The target is a nuclear transport factor 2 family protein from Streptosporangiaceae, possibly a single domain of it.

Target sequence: MGSVNLLNGRRFVMVSSTASVVDPERPTEFLYQEADGVVWGSYTGDTVIHGRFVGTRDGDQVTISYVHALKAGGQAGGQSDSRVETEADGRLRLVEEFRFKGDDTRHVSVCTEVVTA

Starting minibinder: SDDDYTVLSLEAVKDENGDTYIFAPFKKKDGSLYLALSVDYNGDDEFYEIDGIYDKNGEPVSEETAELLEIIEEYVLEALEEEEQ

Predicted complex (target, then binder):
């Protein structure tokens, strides 16, 4: 059953985004942790040295806030909402919706679970 | 008290400019969630200060307190000691 601590220990890679061009050789990677409805974790990416997030999961809805350090210096952060989708083979997808601060354009990013062989 | 904090994880990373970024997601006793960022510019071994605390919606906390800073600093120091072992 996919309800208790569903995201704990799962890794994802971003495969598409309306906000940026995804570099398939340097995709944004996420590691999720979860306990008692609280999610947190880390990410790295093309322009991101390291990022962290914290939030909650209720069913297939995930709400997080995040902050990351940029390779060019400085930091950035925000908030996003994701829907968890389960594929037929049991892998998860996260469909993330967010807006940049000061911009009402809605962006969508899709992340797929990485299964280690 | 109603302000007990639990640090969920801690990570310190250094950028190419020598600045160290310390991230601490944490939870208050009432279940509210926060993300704290502390930056040590140029790695000067100075006092930790909190550069920002954000709630689960990404909004800055309207008030920072010395109690919160002490709690986060204590967890940072404990985590560094454990990593060295």

None of these binders has been made or tested, so every structure and outcome here is a computed prediction.

## Mutant 1

Changing binder leucine 8 to asparagine, lysine 27 to alanine, leucine 33 to tryptophan and leucine 37 to alanine is predicted to lower affinity. In the parent, Leu8 rests on the target's Trp40, Leu33 on its Val38, Val54 and Gly55, and Leu37 on its Gln75, while Lys27 grazes its Val38. The mutant has no reliable pose. Disturbing so much nonpolar packing is a plausible cause, but no one mutation can be blamed.

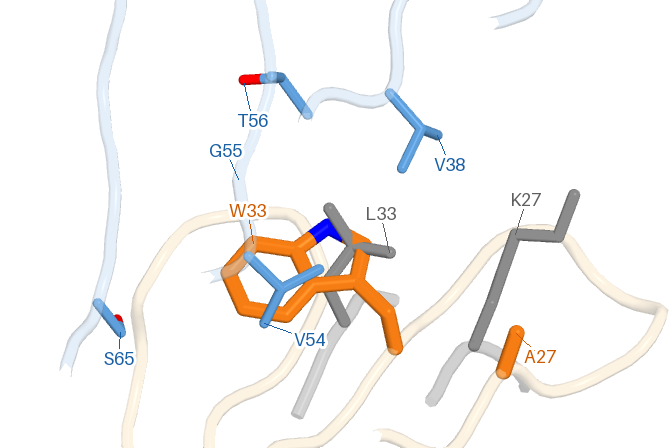
Leucine 33 to tryptophan and lysine 27 to alanine near target Val38, Val54 and Gly55, with old side chains gray, new ones orange and target residues blue. Throughout, dashed lines are the polar contacts of just the one model drawn; some don't hold up in repeat predictions, and the text doesn't count them.

## Mutant 2

For leucine 8 to glutamine with aspartate 55 to histidine, the model expects binding to fall, and no convincing complex emerges. Glutamine puts a polar amide where leucine covers the target's Trp40 ring. Asp55 bonds to target Ser65 through backbone, which histidine could also do, so I suspect position 8 more.

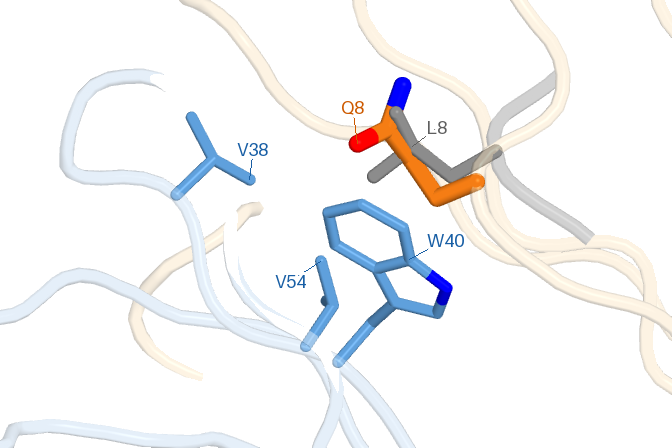
Leucine 8 to glutamine, overlaid on the parent's pose, near target Val38, Trp40 and Val54.

## Mutant 3

The mutant combining phenylalanine 23 to glutamate, proline 25 to alanine, leucine 33 to methionine and tyrosine 41 to phenylalanine is predicted to be looser than the parent. The placement is uncertain. The parent's Phe23 lies against target His50, Arg52, Val67 and His68, and Pro25 against target Val54. Replacing that broad ring with a charge could be costly, though the other mutations may contribute.

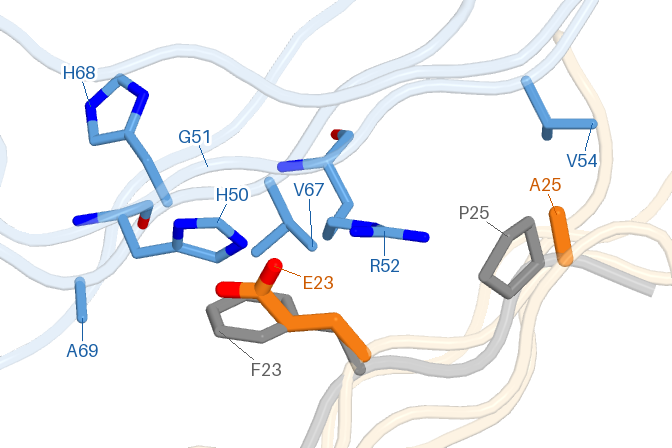
Phenylalanine 23 to glutamate and proline 25 to alanine, overlaid on the parent's pose, near target His50, Arg52, Val54 and Val67.

## Mutant 4

With serine 9 to glutamate and tyrosine 21 to leucine, the predicted hold is looser than the parent's. Ser9 hydrogen-bonds to target Arg52, and Tyr21 sits on target Ala69 and Gly74, bonding to the glycine's backbone. Both hydroxyls disappear, but without a trustworthy pose I can't say whether that matters.

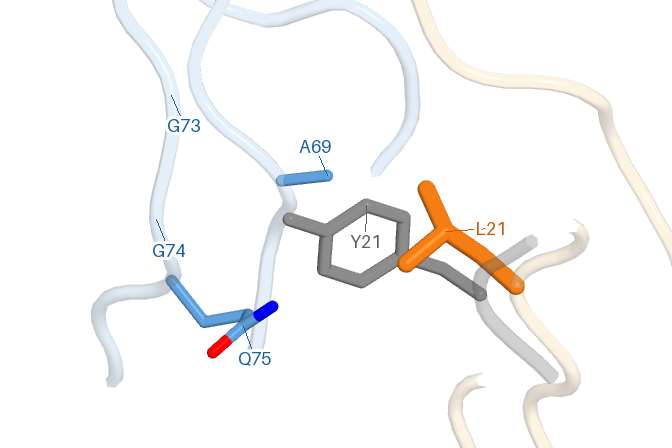
Tyrosine 21 to leucine near target Ala69, Gly74 and Gln75.

## Mutant 5

Phenylalanine 23 to proline plus leucine 35 to glutamine comes out as affinity-lowering in the prediction, with no dependable pose. These residues sit on adjacent binder strands, and both contact target Arg52 and Val67. Proline removes the ring and suits a strand poorly, while glutamine makes a greasy patch polar. Either could explain it.

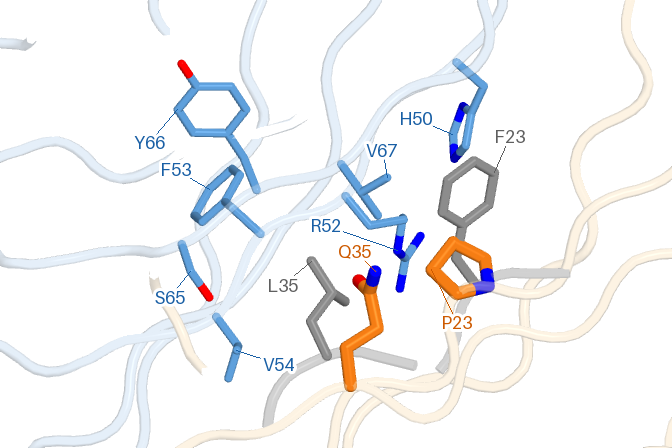
Leucine 35 to glutamine and phenylalanine 23 to proline, overlaid on the parent's pose, near target Arg52, Tyr66 and Val67.

## Mutant 6

For tyrosine 21 to leucine with aspartate 55 to histidine, the model expects binding to rise, making this the new parent. Leu21 gives up the bond to target Gly74, and His55 only brushes target Ser65. Elsewhere, binder Lys14 gains a backbone hydrogen bond to target His50, Glu16 meets target Lys71, and Leu35 reaches target Phe53. Ser9 loses target Arg52, and Phe23 loses target His68.

The gain may come from the binder settling differently. Both mutations appeared in earlier losers, which casts suspicion on their partners there, Gln8 and Glu9.

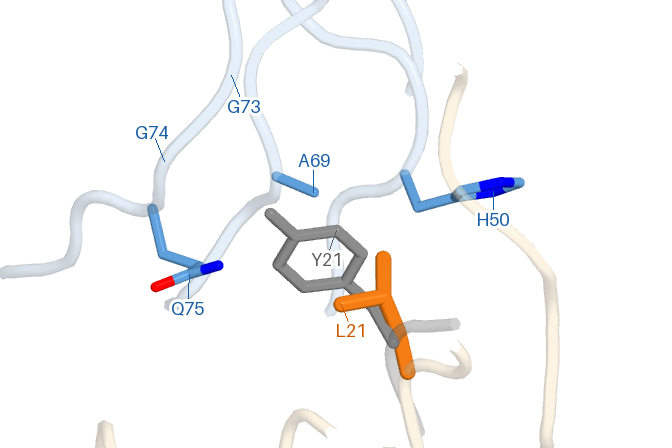
Tyrosine 21 to leucine near target His50, Ala69 and Gln75.

## Mutant 7

Valine 13 to glutamate with lysine 56 to arginine is expected to be looser than the parent, and the model cannot place it confidently. Val13 leans on target His50, beside the new backbone bond, and a flexible carboxylate may support that edge less well. Lys56, in a loop, only skims the target around Ser65, though arginine's bulk could matter too.

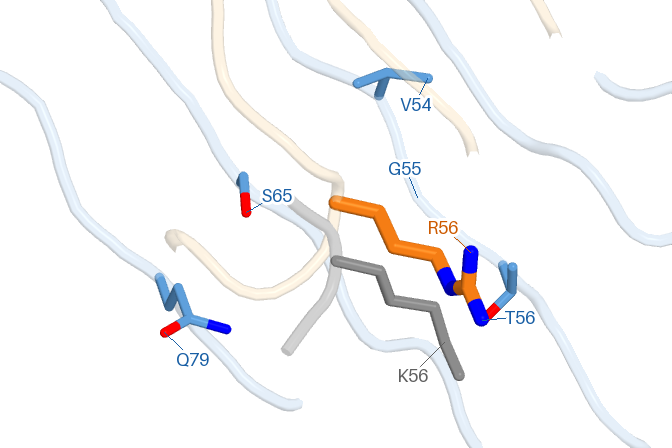
Lysine 56 to arginine near target Thr56, Ser65 and Gln79.

## Mutant 8

Judged against the parent, proline 25 to isoleucine has a firmer predicted hold, and it is carried forward. Proline contacts target Val54, whereas isoleucine covers both Val54 and Trp40. This lone mutation is easy to read: a longer, strand-friendly hydrophobic side chain appears to fill out the patch it shares with binder Leu8.

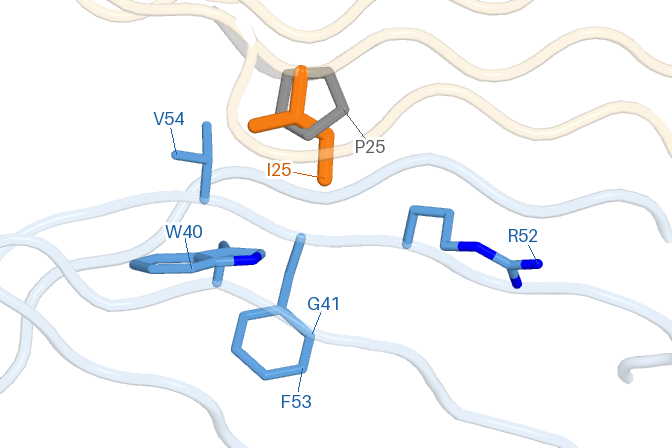
Proline 25 to isoleucine near target Trp40 and Val54.

## Mutant 9

Aspartate 51 to glutamate, threonine 65 to phenylalanine, tyrosine 75 to leucine and leucine 77 to glutamate are jointly predicted to enhance affinity. All four join the parent. The longer Glu51 just reaches target Val67, while the other three lie in the binder's helix, with no steady target contact before or after. The contacts don't explain this gain.

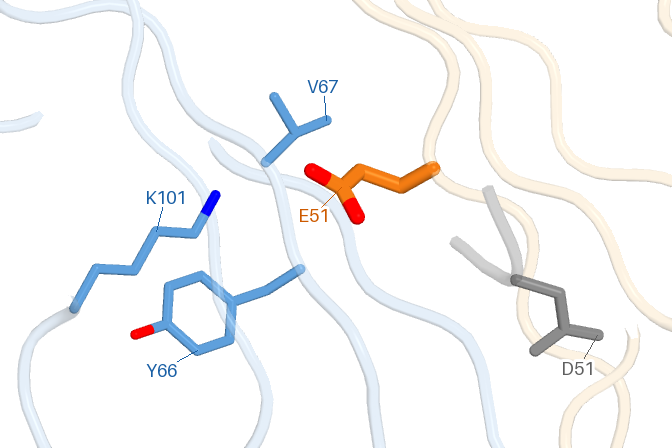
Aspartate 51 to glutamate, with the old binder overlaid on the new pose, near target Tyr66, Val67 and Lys101.

## Mutant 10

For isoleucine 25 to valine with leucine 33 to isoleucine, the model expects binding to fall sharply. Val25 no longer reaches target Trp40, and Ile33 keeps target Val38 and Val54 but leaves Gly55. The binder also loses its backbone bond to target His50 and its contact with Lys71, despite new packing by binder Leu21 and Leu35. Side-chain length and branching seem to matter here, even in conservative swaps.

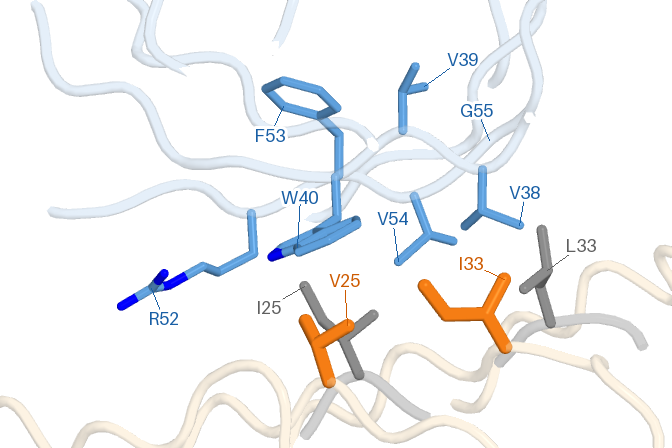
Leucine 33 to isoleucine and isoleucine 25 to valine near target Val38, Trp40, Val54 and Gly55.

## Mutant 11

Glutamate 16 to aspartate with lysine 56 to glycine is predicted to be tighter than the parent, and replaces it. Asp16 leaves target Lys71 and grazes Ile49. Lys56 has no steady contact in this parent, but Gly56 lightly touches the target strands around Gly55 and Ser65. Binder Leu21 now packs against target His50, and Tyr54 against target Gly77. Trimming these loop residues may let the surfaces approach more closely.

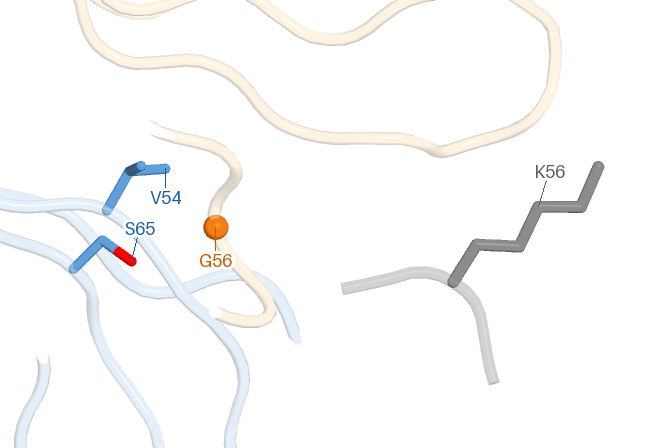
Lysine 56 to glycine, with the old binder overlaid on the new pose, near target Val54 and Ser65.

## Mutant 12

With glutamate 49 to asparagine, the predicted hold is about the same, so the parent stays. Neither residue makes lasting contact with the target, which is presumably why removing this charge from the binder's fourth strand matters little.

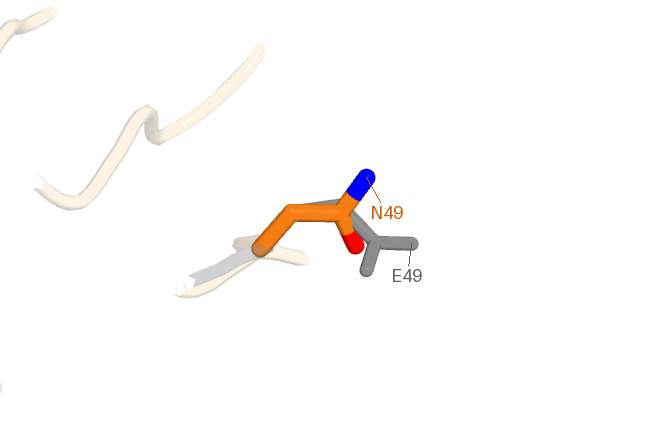
Glutamate 49 to asparagine, with no target residue close enough to draw.

## Mutant 13

Aspartate 15 to leucine plus leucine 35 to valine is predicted to lower affinity greatly, leaving no credible pose. Asp15 merely brushes target Ile49, but Leu35 nestles among target Arg52, Phe53, Tyr66 and Val67. Valine is probably too short for that spot, although Leu15 could share the blame.

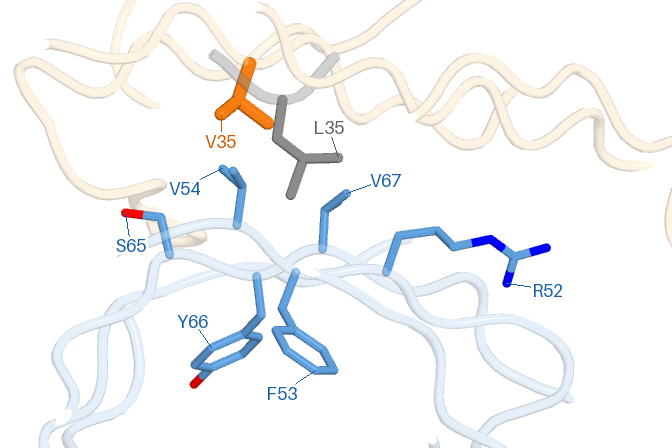
Leucine 35 to valine, overlaid on the parent's pose, near target Arg52, Phe53, Tyr66 and Val67.

## Mutant 14

For serine 9 to aspartate with threonine 20 to isoleucine, the model expects binding to hold level, and neither is kept. Where Ser9 grazes target Trp40, Asp9 forms a salt bridge with target Arg52. Position 20 stays off the interface. Binder Lys14 loses its backbone bond to target His50, perhaps cancelling the gain. So an acid at position 9 can be tolerated, despite mutant 4.

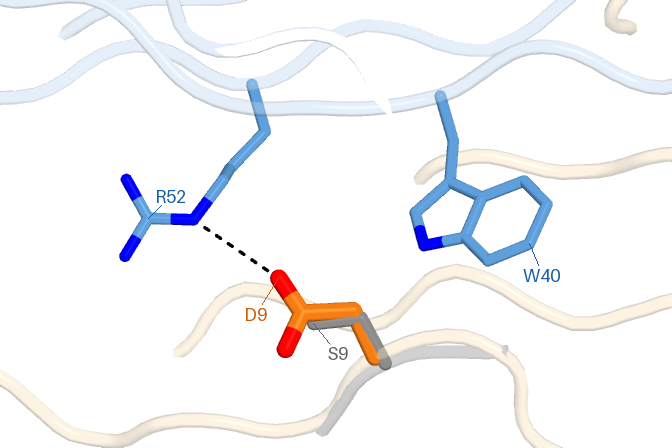
Serine 9 to aspartate near target Trp40 and Arg52.

## Mutant 15

Serine 9 to methionine, valine 13 to threonine, aspartate 16 to leucine and leucine 37 to serine together give a mutant predicted to be far looser than the parent. Yet Met9 reaches target Gly41 and Arg52, Thr13 adds a hydrogen bond to target His50, and Leu16 meets target Lys71. Ser37 still touches target Val67 and trades packing on Gln75 for a hydrogen bond. The contacts don't account for the drop, though burying hydroxyls in place of hydrocarbon may cost more than the bonds repay.

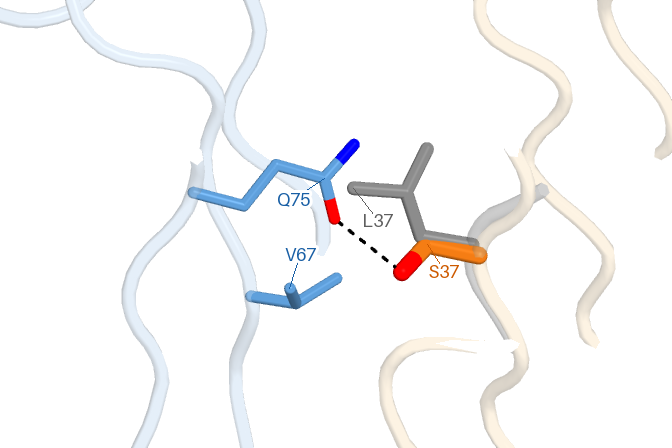
Leucine 37 to serine near target Val67 and Gln75.

## Mutant 16

Judged against the parent, tyrosine 54 to tryptophan with glycine 58 to glutamine has a looser predicted hold. Tyr54 lies on target Val67 and Gly77, whereas Trp54 sits on Ser65 instead. Gln58 loses glycine's light touch on target Ser65 and Gln79, and binder His55 loses its backbone bond to that serine. The added bulk may disrupt a close fit.

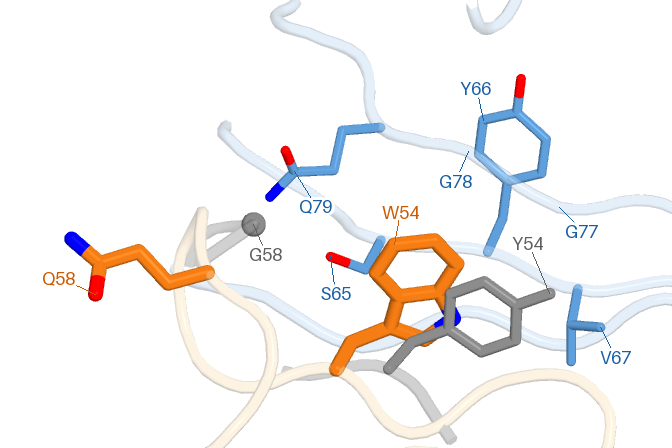
Tyrosine 54 to tryptophan and glycine 58 to glutamine near target Ser65, Val67, Gly77 and Gln79.

## Mutant 17

Glutamate 11 to lysine, leucine 37 to tyrosine, tyrosine 41 to phenylalanine and glutamate 51 to glutamine are predicted to lower affinity steeply, with no reliable pose. The parent's Glu11 forms a salt bridge with target Arg52, which lysine would likely repel. Tyr37 may also crowd target Val67 and Gln75, where leucine fits. Binder Glu51 and, faintly, Tyr41 contact that glutamine too, so the causes can't be separated.

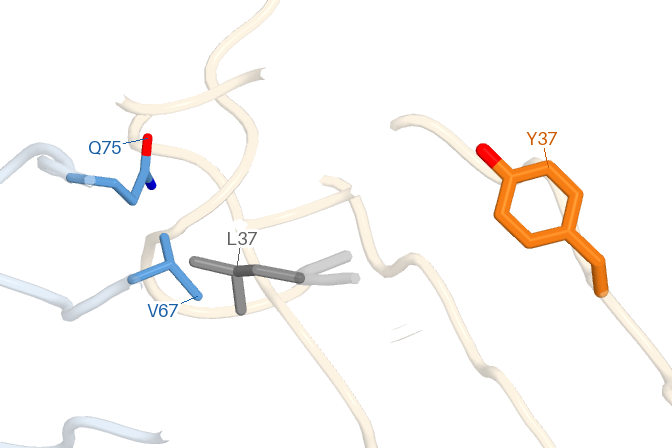
Leucine 37 to tyrosine, overlaid on the parent's pose, near target Val67 and Gln75.

## What the target wants

The best design is mutant 11, which combines the mutations of mutants 6, 8, 9 and 11. It is predicted to bind far better than the start, with a confidently modelled interface.

Final sequence: SDDDYTVLSLEAVKDDNGDTLIFAIFKKKDGSLYLALSVDYNGDDEFYEIEGIYHGNGEPVSEEFAELLEIIEELVEEALEEEEQ

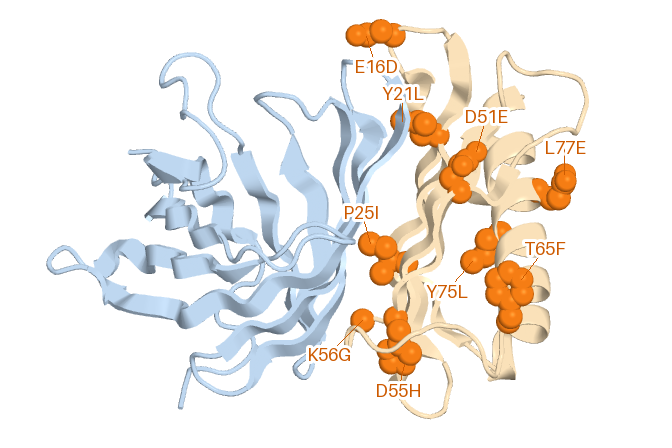
The final complex, with the target pale blue, the binder pale orange and side chains that differ from the start as orange spheres.

The predictions favor well-fitted hydrophobic side chains across the target's sheet. Binder Leu8, Ile25 and Leu33 cover the target's Trp40, Val54 and Val38 patch, with isoleucine at 25 the only gain traced to a single mutation. Binder Phe23, Leu35, Leu37 and Tyr54 surround target Val67, while Val13 and Leu21 flank target His50.

Around that core, they favor an acid at binder position 11 facing target Arg52, backbone bonds from binder Lys14 and His55 to target His50 and Ser65, and small loop residues at binder positions 16, 56 and 58.

They disfavor polar replacements at the binder's hydrophobic positions, shortening at 25 or 35, extra bulk at 37 or 54, and a positive charge at 11. These warnings come from combined mutations, so each is an inference.